# Minibinder design against a Nocardioides anti-sigma factor antagonist

The binder covered a largely nonpolar patch of helices and loops, with charged side chains around its rim, on an anti-sigma factor antagonist from Nocardioides. The design was a 71-residue minibinder with three helices.

Target sequence: MYAENDLLDIAVTDHGDQTLVTLRGELDLATQGTFRTQVIDLLVSGSNRLVIDLSELDFLDSTGLGALIGIRRRAHALQGSMTLVCPTHAVMELFSIAGLEKVFDIRPSLDVALDSGVPQA

Starting binder: MSEFEEFLEYVKSQGLRSAKRYLRNLVGMIEFIKRYKGEDPEEAERRIEKVRRIIEELREYIREKEEEEEQ

A model of the two together, with the target as the first chain:
């Protein structure tokens, strides 16, 4: 069975009521479908507070940006959230070029993102 | 350095294949910005102009490097 996606590795870890999704490699036309499917499955199963670690993401294109926007909209529709963590300099520049710095909730470290995800009710 | 100058330096440092890959990405980015311009069309237009300048710089770099390889 040939099921590997050599360009993107996706690791999912539970962290209390947040779900950590760690990306390694490239999020583009070839890989965005796998990414969407896995994260939508998390959202459908009730994991709607997402923290996506971008620290090892080497490449991001416009289709990958579209995937991130779509997942954000879905998480918000489920009364959840999507926090992005540690984009590389190159990825951050692409966010800036696209005008998405203020659209996404972007944090410089996991410590900050995981702490901010525990609201006081 | 301006934000796009640092990006251009990074892209150039990754070699010619990478530069061509980023060029296609930036062309796609213009269409992305046009699609998601909703809140502030003047800001979206300013971003598109920035991206066009980056594209022009990358095209020139690629042309120059391809000419060097043909010698």

Every structure and every effect on binding described here was predicted by computation, not measured. Each trial mutated the best binder so far, called the reference, and was compared with it.

## Trial 1: Y22->N, M29->W, R47->V

In the starting binder, Y22 lay against target F59, M29 against target L65 and A98, and R47 hydrogen-bonded to the target's S96 backbone. Replacing all three was predicted to weaken binding. W29 reached more of the nonpolar patch, but N22 only grazed F59, and the hydrogen bonds from binder positions 47 and 25 to S96 and S62 disappeared. Those losses may have outweighed the larger ring's gains.

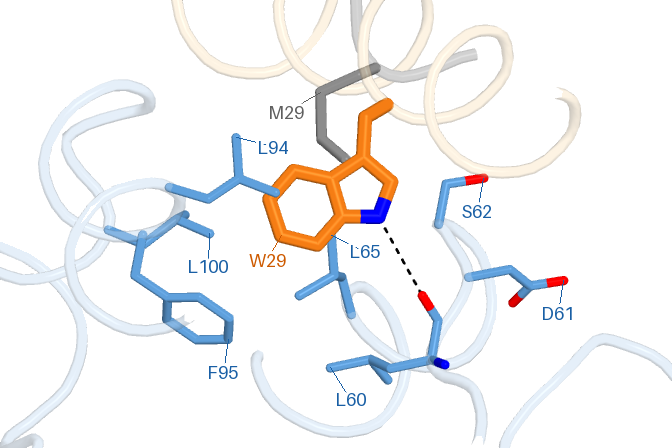
M29->W beside target L60, L65, L94 and F95, with the old side chain gray, the new one orange and the target's residues blue. Here and below, any dashes link polar atoms that lie close in one sampled model; the text goes by what most predictions agree on, which may be fewer bonds.

## Trial 2: E3->P, G28->A, A44->I

Binder E3 and G28 just brushed target E93 and S62, respectively, while A44 had no lasting contact. The mutant was predicted to bind worse. The new residues touched no more than the old ones, and small shifts elsewhere offered no clear explanation.

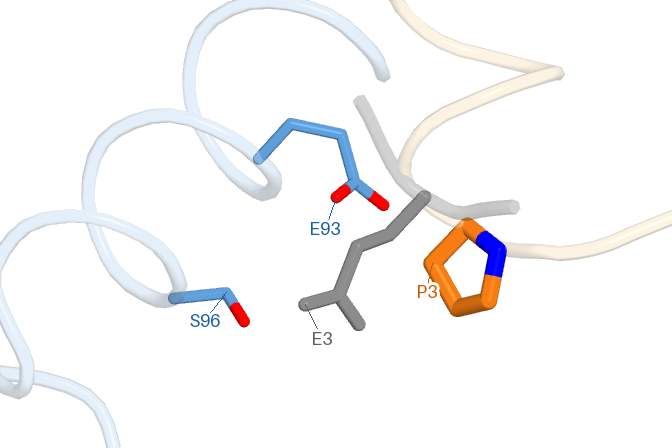
E3->P near target E93 and S96.

## Trial 3: E3->P, V51->I

The same proline was paired with a mutation of V51, on helix 3, which scarcely reached target I97. Predicted binding again fell below that of the starting design. The longer I51 did settle against I97, while binder F32 left target A98. Proline, common to both trials, was a possible cause but was never tested alone.

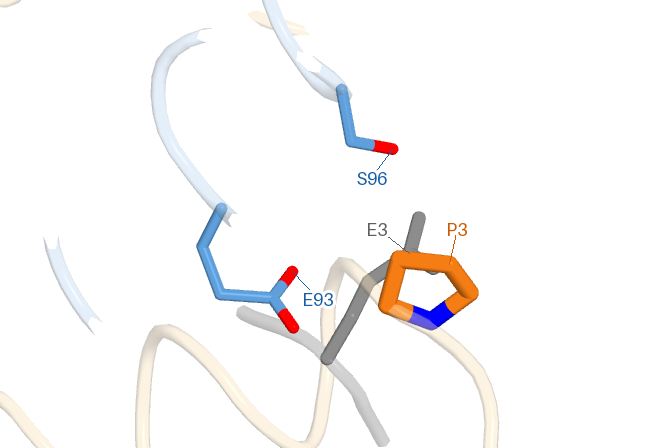
E3->P with target E93 and S96.

## Trial 4: S18->M, G38->F

Neither S18, on helix 2, nor G38, in the loop after it, had a steady hold on the target. This pair was predicted to bind better and became the reference. M18 met target F59, and F38 rested on target I69, L100 and V103. Burying nonpolar surface at both ends of the site probably helped, though each mutation's share was unknown.

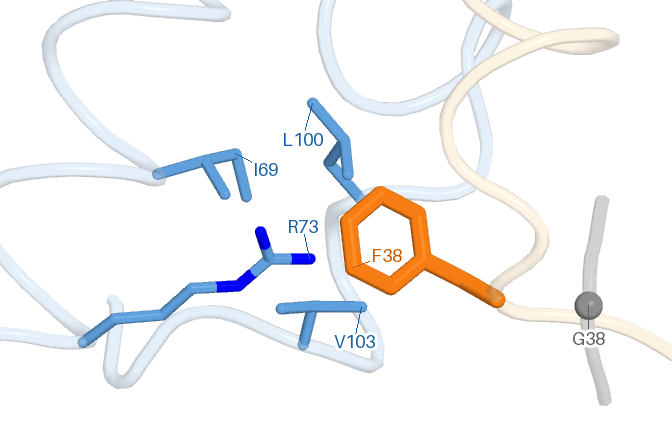
G38->F near target I69, L100 and V103, with the old binder laid onto the new pose.

## Trial 5: F7->L, Y10->M, R21->Q

On helix 1, F7 covered target E93, L94 and I97, and Y10 touched target A90. Binder R21 formed salt bridges with target E26 and D28. The prediction was for far worse binding. The slimmer L7 and M10 made almost no contact, neutral Q21 could not keep the salt bridges, and binder M18 and Y22 slipped off target F59. Lost packing and lost charge pairing may both have mattered.

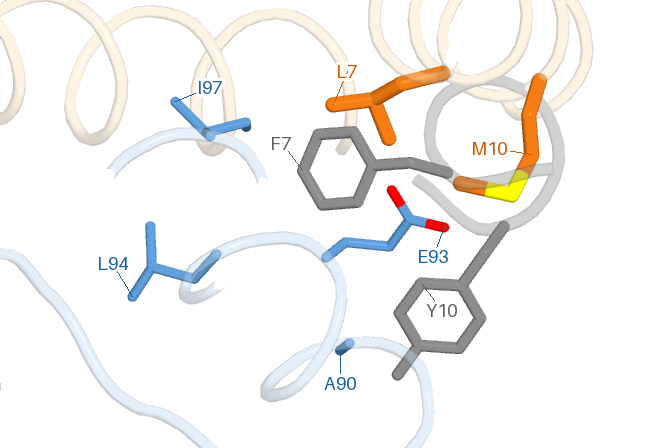
F7->L and Y10->M facing target A90, E93, L94 and I97.

## Trial 6: E6->N, M18->F, I33->L

Binder E6 sat near the like-charged target E93, M18 touched target F59, and I33 touched target A98. Together the mutations were predicted to bind much worse. N6 removed the charge repulsion and L33 kept its contact, but neither F18 nor binder Y22 held F59. Helix 1 also lost some packing, suggesting that the binder sat less snugly.

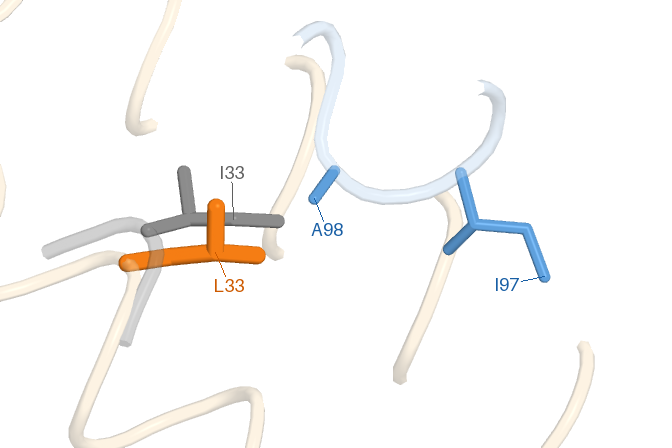
I33->L beside target I97 and A98.

## Trial 7: Y22->M, N25->E

Y22 leaned on target F59, while N25 hydrogen-bonded to the target backbone at L60 and S62. Predicted binding dropped sharply, and the binder could not be placed reliably. Glutamate cannot donate hydrogen bonds as asparagine does and would bring a negative charge near target D61, so it was a plausible cause, as was losing the tyrosine ring.

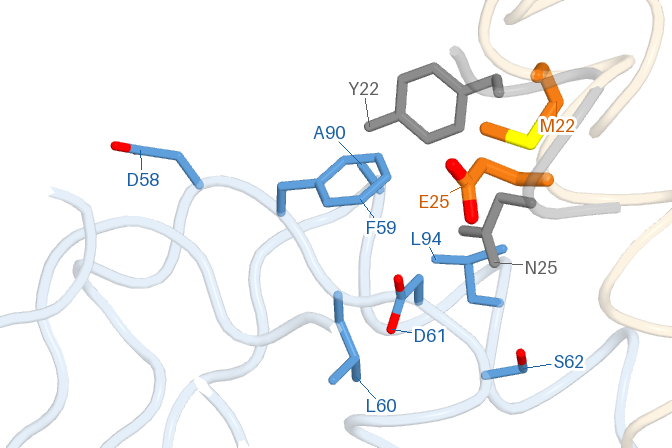
N25->E and Y22->M near target F59, L60, D61 and S62.

## Trial 8: F32->S, R47->Y

F32 lay on target L65, I69 and L100, and R47 ran along target S96 to G99. This variant was predicted to bind far worse, with no trustworthy bound structure. Serine presumably left the nonpolar patch uncovered, and tyrosine may have been too rigid to reproduce arginine's backbone hydrogen bond.

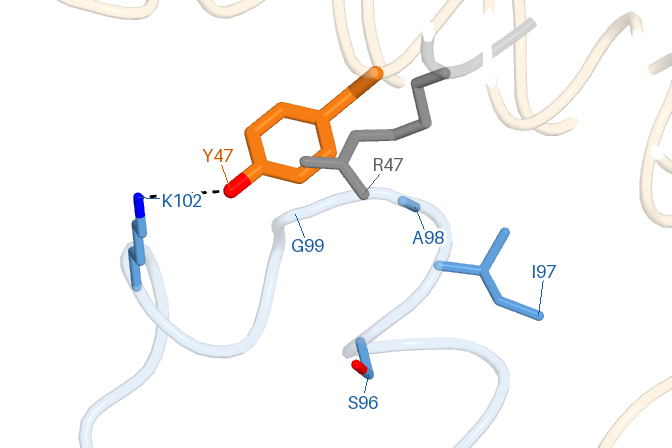
R47->Y alongside target S96 to G99 and K102.

## Trial 9: N25->M, M29->F

These helix 2 mutations replaced N25, the partner of the target's L60 and S62 backbone, and M29, which touched target L65 and A98. A large loss of binding was predicted. F29 added target L94, F95 and L100, but M25 made neither hydrogen bond, and binder F7 and M18 lost contacts. As in trial 1, a ring at position 29 apparently failed to make up for losses elsewhere.

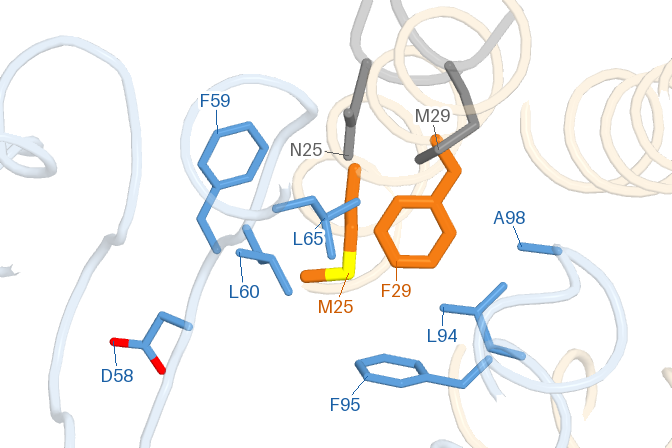
M29->F and N25->M among target F59, L60, L65, L94 and F95.

## Trial 10: F32->L, V51->I

Binder F32 contacted target L65, I69 and L100, and V51 was only just within reach of target I97. The model predicted better binding, so both mutations were carried forward. L32 traded L100 for target S62, I51 pressed on I97, and binder R47 gained a hydrogen bond to the I97 backbone. The smaller leucine may have allowed a closer fit. V51->I had also appeared in trial 3, so it was no guarantee of improvement.

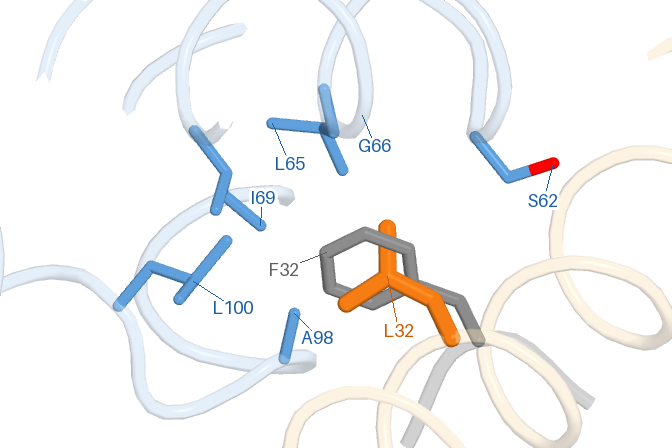
F32->L beside target S62, L65, I69 and L100.

## Trial 11: E3->P, G28->A, M29->I

Binder E3 and G28 remained on the fringes of target E93 and S62, while M29 now touched target L65 and L94. Predicted binding was about the same, and the reference stayed. I29 added target S62 and A98, and binder I33 regained A98, but binder I54 left target I97. Gains and losses may have cancelled.

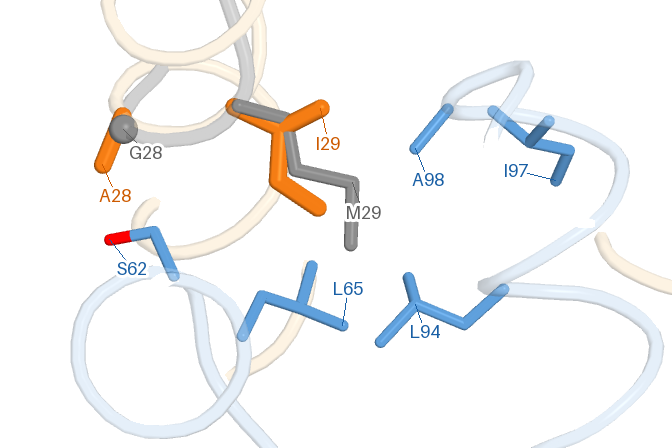
M29->I and G28->A near target S62, L65, L94 and A98.

## Trial 12: Y10->E, Y22->F, R47->Q

Y10 rested on target A90, Y22 on target F59 and L94, and R47 bonded to the target backbone at S96 and I97. Binding was predicted to be much worse. E10 left A90, F22 had no stable contact despite keeping a ring, and the shorter Q47 lost both hydrogen bonds. Loosening all three helices at once probably accounted for the drop.

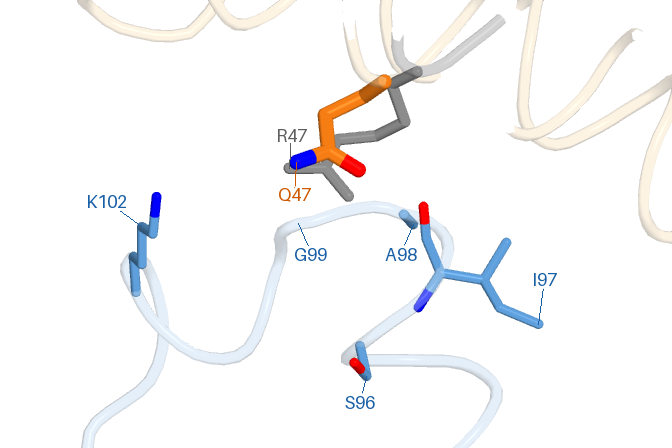
R47->Q next to target S96, I97, G99 and K102.

## Trial 13: N25->F, R47->K

Both residues hydrogen-bonded to the target backbone, N25 at L60 and S62, and R47 at S96 and I97. Their replacement was predicted to bind far worse. F25 reached target L65 and L94, and K47 stayed positive, but all these hydrogen bonds vanished. Binder M29, L32 and F38 also lost packing. Neither bulk nor charge seemed to substitute for well-placed polar groups.

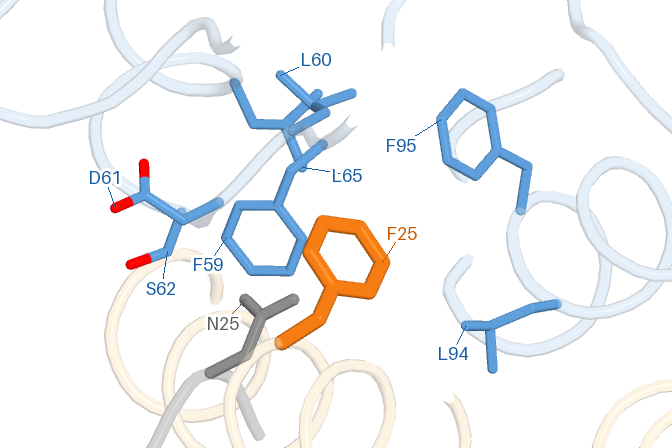
N25->F among target L60, D61, S62, L65 and L94.

## Trial 14: M29->Q, I33->K, E39->Y

M29 sat on target L65 and L94, I33 skimmed target A98, and loop residue E39 formed a salt bridge with target K102. Far worse binding was predicted, and the binder's position became uncertain. Burying polar side chains against the nonpolar patch was probably costly, and tyrosine could not supply the salt bridge.

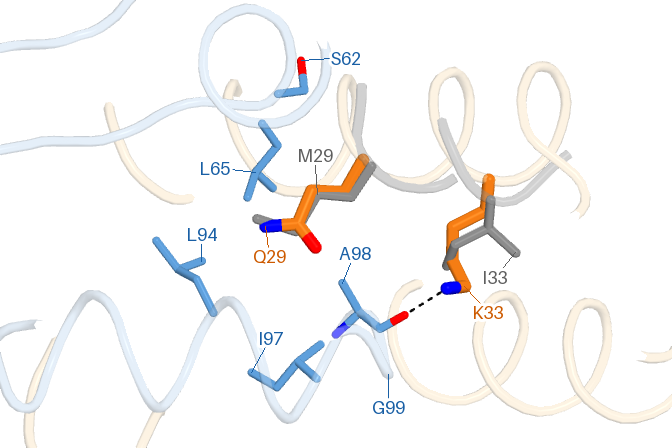
M29->Q and I33->K facing target L65, L94, I97 and A98.

## Trial 15: G28->A, M29->I, D40->S

G28 hardly touched target S62, M29 contacted target L65 and L94, and D40, in a binder loop, had no steady partner. The combination was predicted to bind better and became the reference. I29 again added S62 and target A98, and alanine may have steadied helix 2, although binder R47 lost its bond to target I97. Compared with trial 11, this design kept E3 and carried S40. Since S40 made no steady contact, the interface did not explain the difference.

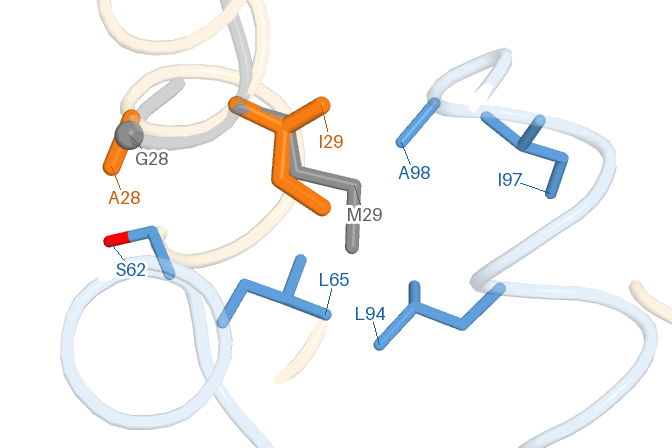
M29->I and G28->A with target S62, L65, L94 and A98.

## Trial 16: R21->K, Y22->N

Both binder residues lay against target F59, and R21 also paired with target E26 and D28. This mutant was predicted to bind far worse. K21 preserved the salt bridges and the packing, whereas N22 almost lost F59. That pointed to the missing tyrosine, although lysine may also have been a poorer partner than arginine.

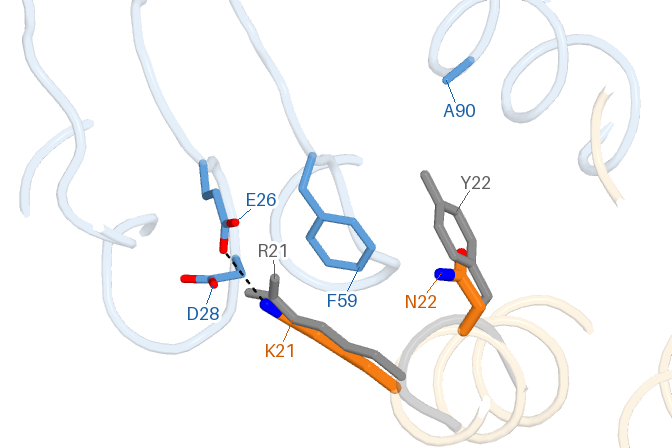
R21->K and Y22->N near target E26, D28 and F59.

## Final design

The best design came from trial 15 and carried S18->M, G28->A, M29->I, F32->L, G38->F, D40->S and V51->I. It was predicted to bind far better than the starting binder, with a confidently modelled interface.

Final binder: MSEFEEFLEYVKSQGLRMAKRYLRNLVAIIELIKRYKFESPEEAERRIEKIRRIIEELREYIREKEEEEEQ

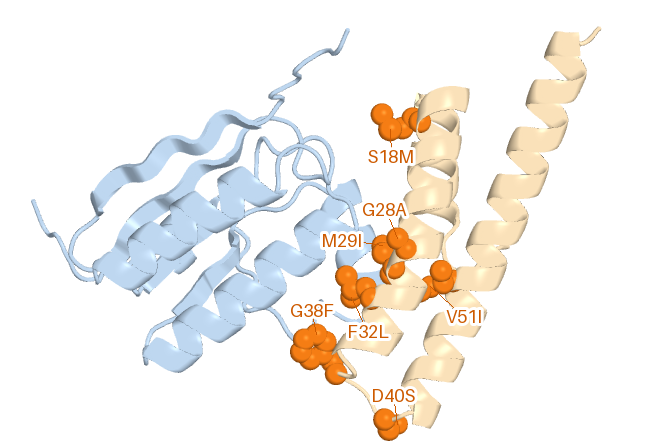
The final complex, with the target pale blue, the binder pale orange and the side chains that differ from the start as orange spheres.

## What the target wants from a binder

The predictions favored medium-sized aliphatic residues at the center, with binder I29 and L32 covering target S62 and L65 and their nonpolar neighbors. Around them, the best design placed F38 on target I69, L100 and V103, I51 on target I97, and M18 and Y22 on target F59. The rings of binder F7 and Y10 covered the target helix bearing A90 and E93.

The favored polar anchors were binder N25 and R47, which hydrogen-bonded to the target backbone, and binder R21 and E39, which paired with target E26 and D28 and with K102, respectively.

Every variant that replaced Y22, N25 or R47 was predicted to bind worse, as were those with rings at position 29 or polar residues at 29, 32 or 33. Because mutations always came in groups, these remained inferences. Overall, the predictions favored adding nonpolar contact while leaving the backbone hydrogen bonds of N25 and R47 in place.